The target is a MoaD family protein from Methanosarcinaceae, and the binder is a 117-residue nanobody. The site is a stretch of β-sheet bearing three phenylalanines, bordered by charged side chains, loops and the target's C-terminal tail.

Target sequence: MANVKVKLFANLREIAQTSSLSLTGDSVKEVLLSLTEQYPALKELVFEAGTDAKLCGYINVFLNGNNIKHMEGLETVLSDDDELGIFPPVSGG

Starting nanobody: QVQLQESGGGLVQAGGSLRLSCAASGSIGDNYLLGWYRQAPGKQRELVAVIHGDYINYADSVKGRFTISRDNAKNTVYLQMDSLRPEDTAVYYCNAIDLDDGFPEYWGQGTQVTVSS

A model of the two together, with the target as the first chain:
């Protein structure tokens, strides 16, 4: 499993009470699941209601400077020392 | 390291327009997420608009009234604010995040926008 640094921006920092953390996972989906398990208040901001298979339409996730919507989305494979930036829904989603 | 300088704030009547500019002193490559935030008195800073490549998003409260844009040749990001309302009164901050280098975040000093009724 890859060790990945996750950076939280805007109001996500206040919800999680941190601006960054280290998580492990082999895919973006696995890391985001770990994030939302550790911080359940983020789950409805990150994933569509009732599923962990689809990102909320207002959330954006960047891997090392690239939006994952231009990659393999949640199935994007991660390597050690990768960095994910997570940007919140704007104005309540 | 990037330094950001906002300009274009001021006093305007409701229904009016302003254009904010944010000039960067360092290179802003395609890997920067650029945005505008605002903070009204007694409130938390909130995201207004972001731009990265073809990704553009706005706060619901400003959709259809505000437009973010970028001029890469001038290292400048803009916020065109139309149909301004008194509730748009806030200090507006430019923000840049280098998505390719550990996500360092840079802020401008802010520019005051005051919308009078």
């Amino acid at each position: 499993m890859a060790n990945v640094k996750v950076k939280l921006f805007a109001n996500l920092r206040e919800i999680a009470q941190t601006s960054s953390l280290s998580l492990t996972g082999d895919s973006v989906k696995e890391v985001l699941l770990s994030l939302t398990e550790q911080y359940p208040a983020l789950k409805e901001l990150v994933f569509e209601a009732g599923t962990d298979a689809k990102l909320c339409g207002y959330i954006n996730v960047f891997l090392n400077g690239n939006n994952i919507k231009h990659m393999e989305g949640l199935e994007t494979v991660l390597s050690d020392d990768d960095e994910l930036g997570i940007f919140p829904p704007v104005s309540g989603g | 390291q990037v330094q950001l300088q906002e300009s274009g704030g001021g006093l305007v009547q409701a229904g009016g327009s302003l254009r904010l500019s944010c000039a960067a002193s360092g290179s802003i490559g395609d890997n920067y997420l650029l945005g505008w935030y605002r903070q009204a008195p007694g409130k938390q800073r909130e995201l207004v608009a972001v731009i990265h490549g073809d990704y553009i998003n706005y706060a619901d409260s400003v959709k259809g009234r505000f437009t973010i844009s970028r001029d890469n040749a001038k290292n400048t990001v803009y916020l065109q604010m139309d149909s301004l309302r008194p509730e748009d009164t806030a200090v507006y901050y430019c923000n840049a995040i280098d998505l390719d280098d550990g996500f360092p975040e840079y802020w401008g000093q802010g520019t005051q926008v005051t919308v009078s009724s």

All structures and outcomes here are computational predictions, with no experiment to confirm them. Residues are numbered sequentially along each chain, not by an antibody scheme. Every swap is in the binder, and each mutant is made from and compared with the best design so far, called the template.

## Mutant 1

What does N57Q + D100R, in CDR2 and CDR3, do to the starting nanobody?

Prediction: Computed binding goes up, and this becomes the template. The starting nanobody has no reliable placement on the target. Now Gln57 rests against target Val90 and hydrogen-bonds to its backbone, while Arg100 only grazes target Asn64 and Gly65. Either swap could be responsible.

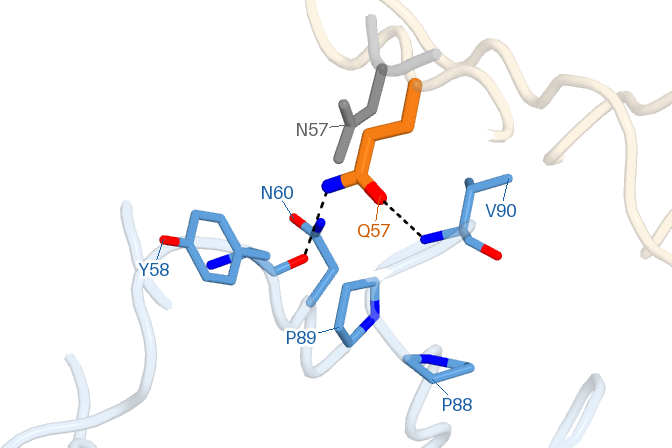
N57Q beside target Tyr58, Pro89 and Val90, with the old side chain gray, the new one orange and target residues blue. The close-ups each come from a single predicted structure, whose polar contacts are dashed; the text follows the consensus of the predictions, so the two can differ.

## Mutant 2

How does CDR3 respond to I97V + R100M + F103E?

Prediction: Predicted binding is greatly reduced, and no dependable pose remains. The template's Phe103 lies across the target's sheet, touching Lys7, Phe9, Phe62 and Glu83. A glutamate there plausibly buries a negative charge beside another, though the other swaps may contribute.

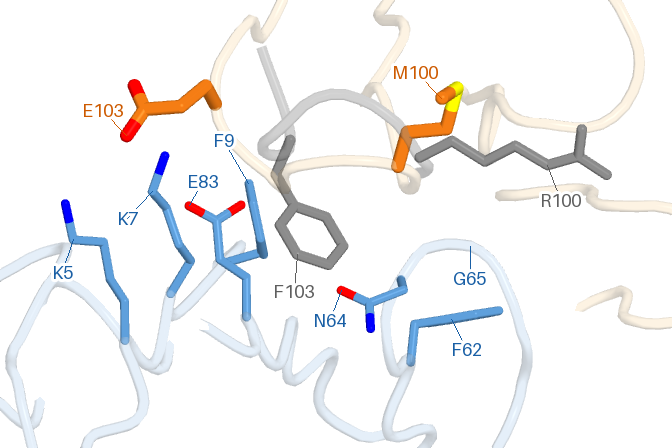
F103E and R100M laid onto the template's pose, near target Lys7, Phe9, Phe62 and Glu83.

## Mutant 3

What about I97V alone?

Prediction: Computed binding goes down. Ile97 sits against target Phe9 and Phe87, and with valine, one carbon smaller, the placement becomes uncertain. This particular template seems to depend on that extra packing.

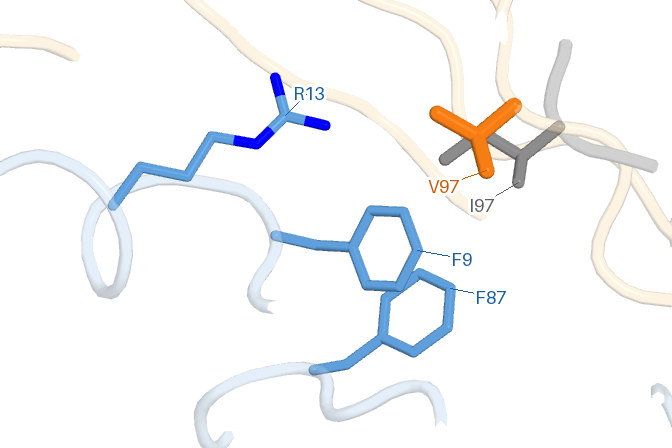
I97V near target Phe9, Arg13 and Phe87.

## Mutant 4

What follows from L33Y + H52V, in CDR1 and CDR2?

Prediction: Predicted binding is improved, and both swaps are kept. Leu33 touched target Phe62 and Phe87, whereas Tyr33 touches only Phe87. Val52 inherits histidine's contact with target Phe62, and binder Asp60 shifts from target Ser91 to Gly92. Nonpolar valine may suit the aromatic surface, but the contacts offer no clear explanation.

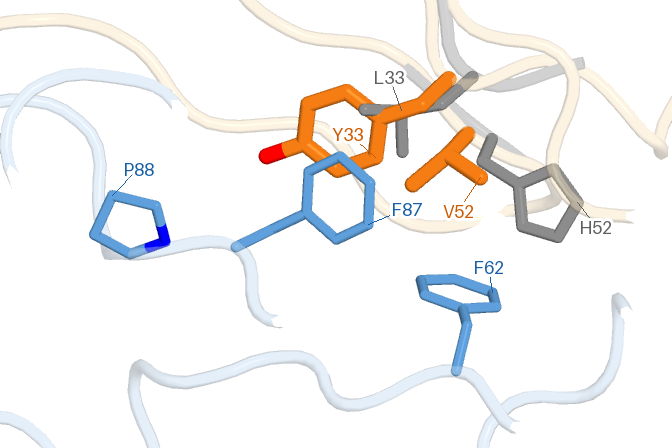
L33Y and H52V near target Phe62 and Phe87.

## Mutant 5

How does Y33G + V50P + L99Y, one swap in each CDR, fare?

Prediction: Computed binding goes down sharply, leaving no trustworthy pose. In the template, Tyr33 meets target Phe87, Val50 meets target Val90, and Leu99 meets target Phe62 and Phe87. Glycine removes a side chain, proline restricts the backbone and tyrosine adds bulk, so several causes are possible.

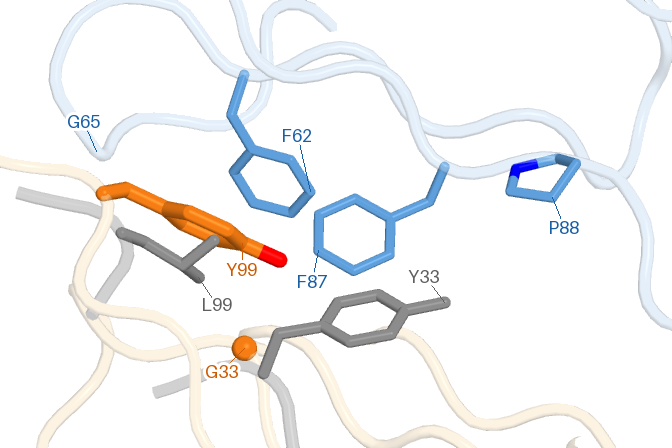
L99Y and Y33G near target Phe62, Gly65 and Phe87.

## Mutant 6

What happens when Y55K + G102D adds charges to CDR2 and CDR3?

Prediction: Predicted binding is much reduced. Tyr55 leaned on target Asn60, while Lys55 sits near target Lys69, where like charges probably repel. Asp102 preserves the backbone hydrogen bond to target Lys7, but may be unwelcome beside target Glu83.

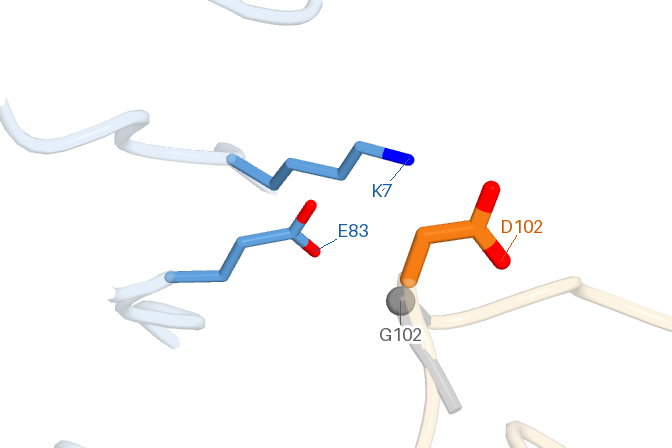
G102D near target Lys7 and Glu83.

## Mutant 7

What is the effect of Y33L + Y55E + I97V?

Prediction: Computed binding goes up, and all three swaps enter the template. Glu55 hydrogen-bonds to target Asn60 and forms a salt bridge with target Lys69, a plausible source of the gain. Binder Gln57 trades target Pro89 for packing and a hydrogen bond to the backbone of target Tyr58, and binder Glu105 reaches target Phe9.

Leu33 still touches target Phe87. Val97, harmful alone earlier, here keeps both of isoleucine's contacts, suggesting that a swap's cost depends on the surrounding interface.

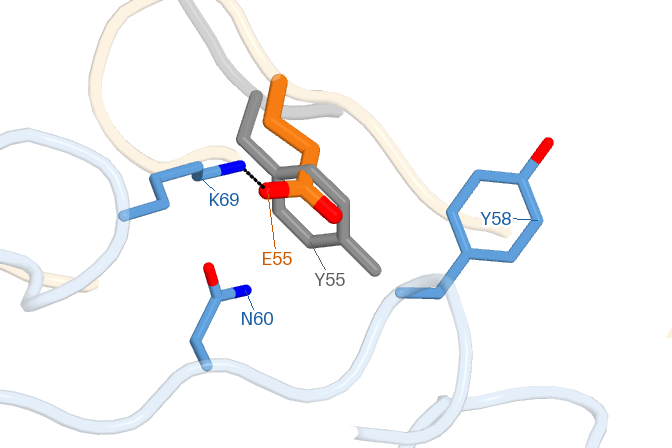
Y55E near target Tyr58, Asn60 and Lys69.

## Mutant 8

V50I + L99A enlarges one nonpolar side chain and shrinks another. What results?

Prediction: Computed binding goes down steeply. Ala99 retains the backbone hydrogen bond with target Gly65 but loses leucine's reach to target Phe62 and Phe87, probably leaving them poorly covered. Position 50 also switches from target Val90 to Phe87, and binder Glu55 loses its hydrogen bond to target Asn60.

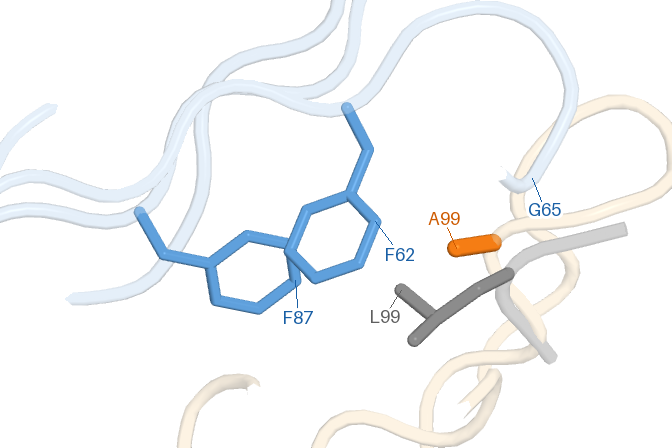
L99A near target Phe62, Gly65 and Phe87.

## Mutant 9

Where does L33S + V50P + Y58H, in CDR1 and CDR2, lead?

Prediction: Predicted binding is reduced. Ser33 still touches target Phe87, Pro50 still meets target Val90, and His58 is peripheral, as tyrosine was. The contacts do not explain the drop, though serine's smaller surface or proline's backbone constraints might.

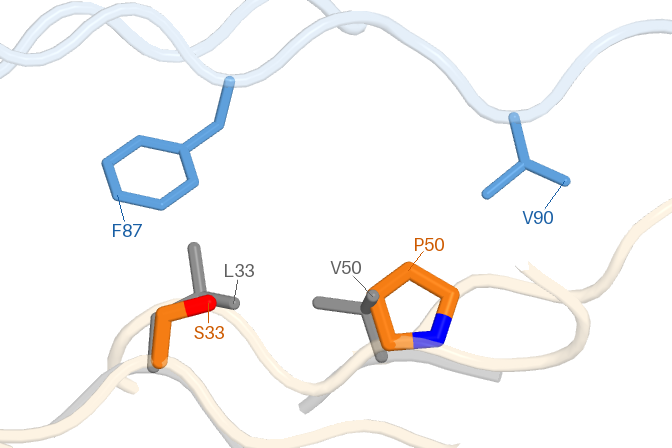
L33S and V50P near target Phe87 and Val90.

## Mutant 10

What does L33Y do by itself?

Prediction: Predicted binding is essentially unchanged, so the template keeps Leu33. Both side chains lie against target Phe87, which appears to accept an aliphatic or an aromatic partner here.

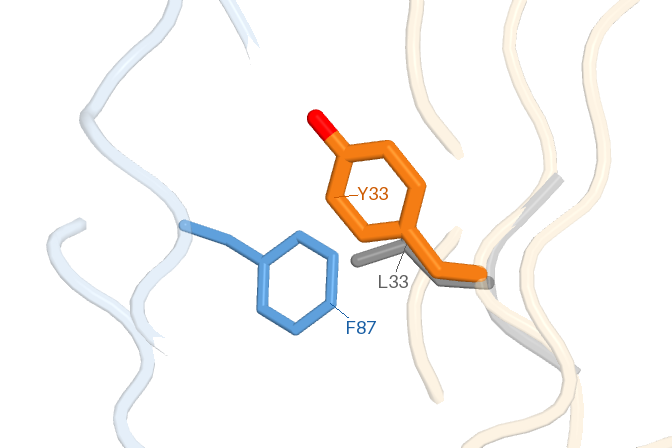
L33Y beside target Phe87.

## Mutant 11

How does V52Q + L99Y + R100H compare with the template?

Prediction: Computed binding goes far down, and the nanobody cannot be placed reliably. Its Val52 and Leu99 both covered target Phe62, while Arg100 merely brushed target Gly65. Bringing two polar groups to that ring together may be costly, but no swap is isolated.

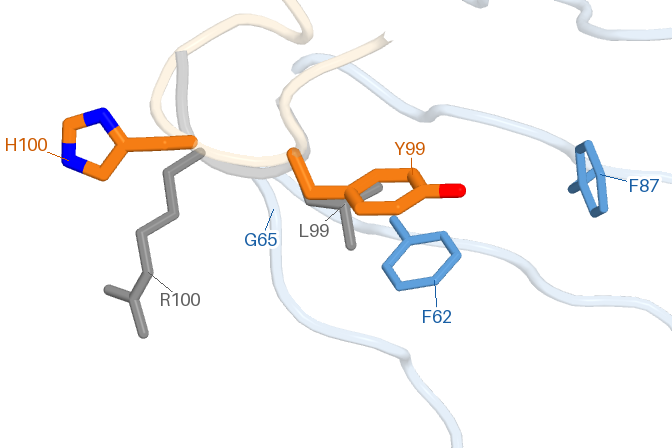
L99Y and R100H near target Phe62, Gly65 and Phe87.

## Mutant 12

What comes of R100D + F103M in CDR3?

Prediction: Predicted binding is reduced. Met103 keeps much of phenylalanine's footprint and adds a backbone hydrogen bond to target Lys7, but loses target Phe62 and Phe87. A flexible chain seems to span this patch less well than a ring. Asp100 stays marginal, and binder Glu55 no longer hydrogen-bonds to target Asn60.

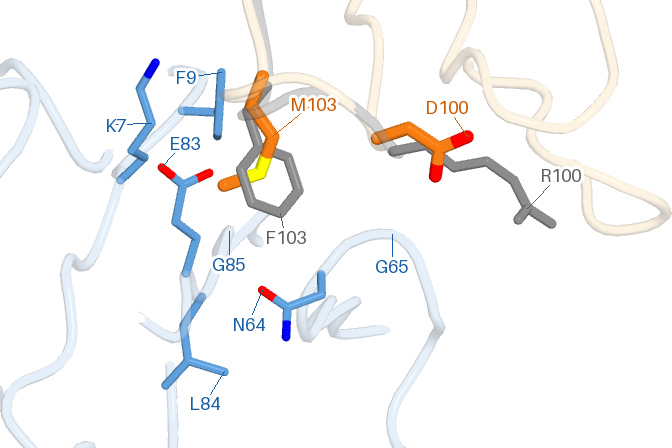
F103M and R100D near target Lys7, Phe9, Gly65 and Glu83.

## Mutant 13

What should we expect from L33Y + D101N + G102S?

Prediction: Predicted binding is improved, making this the template. Ser102 keeps the backbone hydrogen bond to target Lys7 and adds a side-chain bond to target Glu83, which glycine cannot make. Tyr33, neutral alone, stays on target Phe87. Position 101 has no lasting contact before or after, although removing its charge could also help.

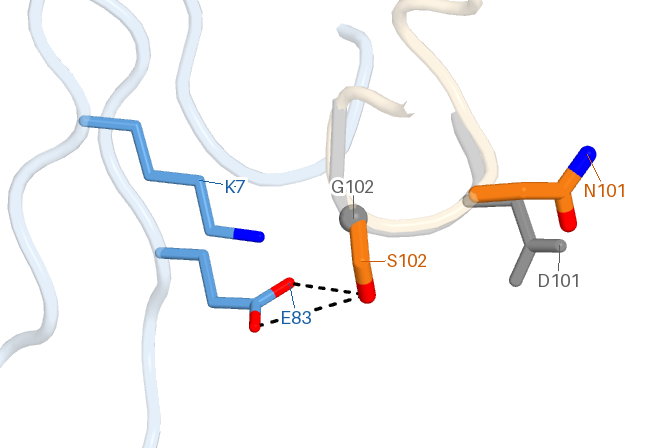
G102S and D101N near target Lys7 and Glu83.

## Mutant 14

How does G29D in CDR1 affect the complex?

Prediction: Computed binding stays about level, and the swap is not kept. Neither glycine nor aspartate makes steady contact with the target, which probably explains the indifference.

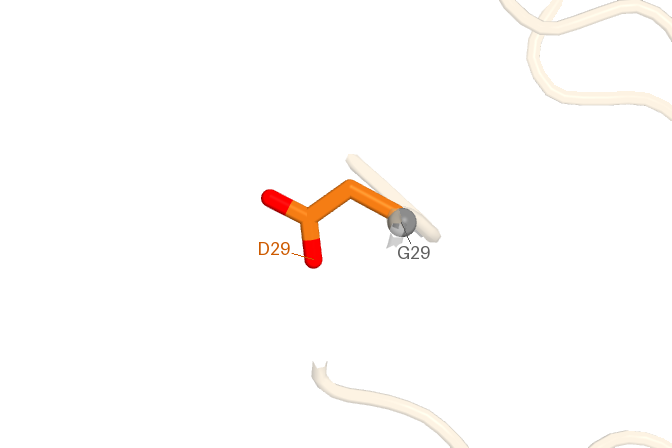
G29D, with no target residue close enough to draw.

## Mutant 15

What does A59V + R100Q, in CDR2 and CDR3, bring?

Prediction: Predicted binding is roughly unchanged, and the template stands. Before and after, position 59 only skims target Val90 and position 100 only skims target Gly65, so little contact seems to be at stake.

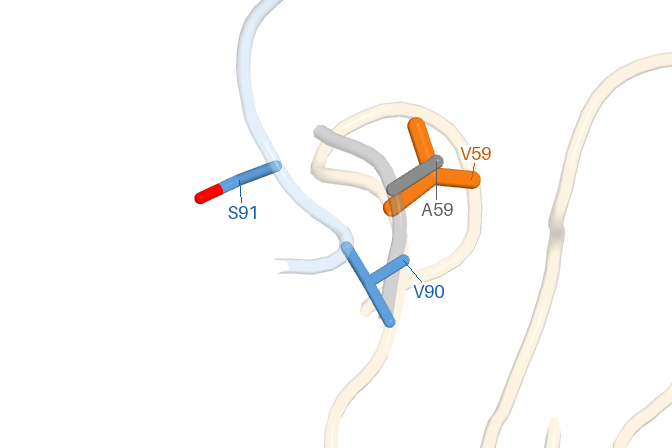
A59V near target Val90 and Ser91.

## Mutant 16

And A59K + R100F + S102I?

Prediction: Computed binding goes down. Ile102 presses against target Lys7 and Glu83 but cannot make serine's side-chain hydrogen bond. Phe100 settles on target Gly65, Lys59 grazes the target's tail, and binder Asp54 gains a salt bridge with target Lys69.

Meanwhile, binder Phe103 loses target Phe9 and Phe62, and binder Val97 loses target Phe87. Gains at the rim apparently fail to repay losses at the center.

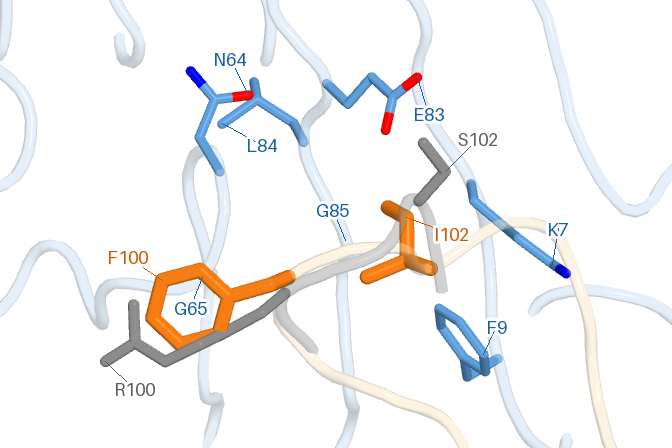
S102I and R100F near target Lys7, Phe9, Gly65 and Glu83.

## Mutant 17

What happens with L99F in CDR3?

Prediction: Computed binding goes up, and Phe99 joins the template. It keeps leucine's contact with target Phe62 but gives up target Phe87 and the backbone hydrogen bond with target Gly65. Binder Val52 also leaves target Phe62. The gain belongs to this single swap, yet these losses do not explain it; better ring-to-ring packing is one possibility.

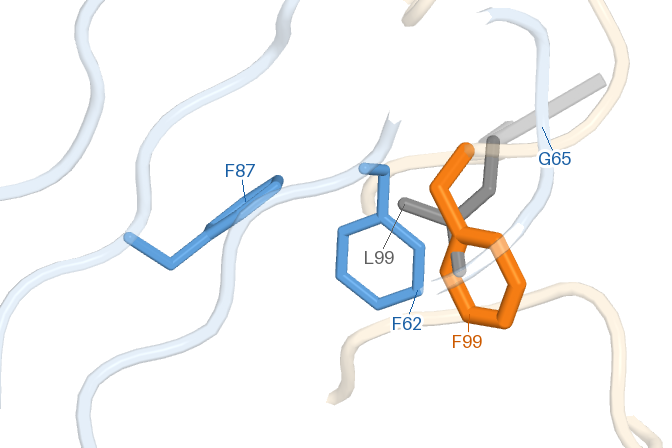
L99F near target Phe62, Gly65 and Phe87.

## Mutant 18

How does E55M + F99Y + R100L turn out?

Prediction: Predicted binding is reduced. Met55 touches target Tyr58 but forfeits glutamate's bonds to target Asn60 and Lys69, a likely cost. Tyr99 stays on target Phe62 and restores the backbone bond with target Gly65, so tyrosine can be accommodated here. Leu100 remains peripheral.

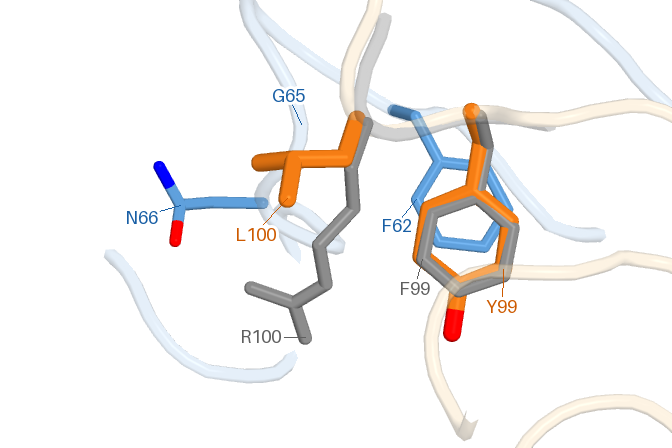
F99Y and R100L near target Phe62, Gly65 and Asn66.

## What this target wants

The best design is mutant 17, with a confidently modelled interface and predicted binding greatly improved over the start. It carries L33Y + H52V + Y55E + N57Q + I97V + L99F + D100R + D101N + G102S.

Final sequence: QVQLQESGGGLVQAGGSLRLSCAASGSIGDNYYLGWYRQAPGKQRELVAVIVGDEIQYADSVKGRFTISRDNAKNTVYLQMDSLRPEDTAVYYCNAVDFRNSFPEYWGQGTQVTVSS

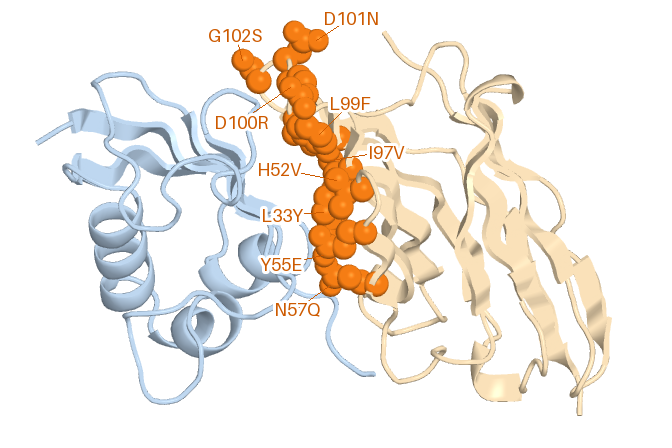
The final complex, with the target pale blue, the binder pale orange and side chains that differ from the start as orange spheres.

The predictions favor nonpolar cover for target Phe9, Phe62 and Phe87. The binder supplies it with phenylalanines at 99 and 103, supported by Val97 and either tyrosine or leucine at 33. Along the target's tail, binder Leu47, Val50 and Gln57 gather around target Val90, with the glutamine also hydrogen-bonding to the target's backbone.

Around this center, they favor matched polar partners: Glu55 for target Asn60 and Lys69, a small hydrogen-bonding Ser102 for target Glu83, and the original Glu105 for target Arg13. Binder positions 29, 59 and 100 tolerate some variation.

Designs fare worse in the predictions when they include lysine or methionine at 55, alanine or tyrosine at 99, aspartate or isoleucine at 102, proline at 50, or glutamate or methionine at 103. Each of these comes with other swaps, so the case for avoiding any one of them is an inference.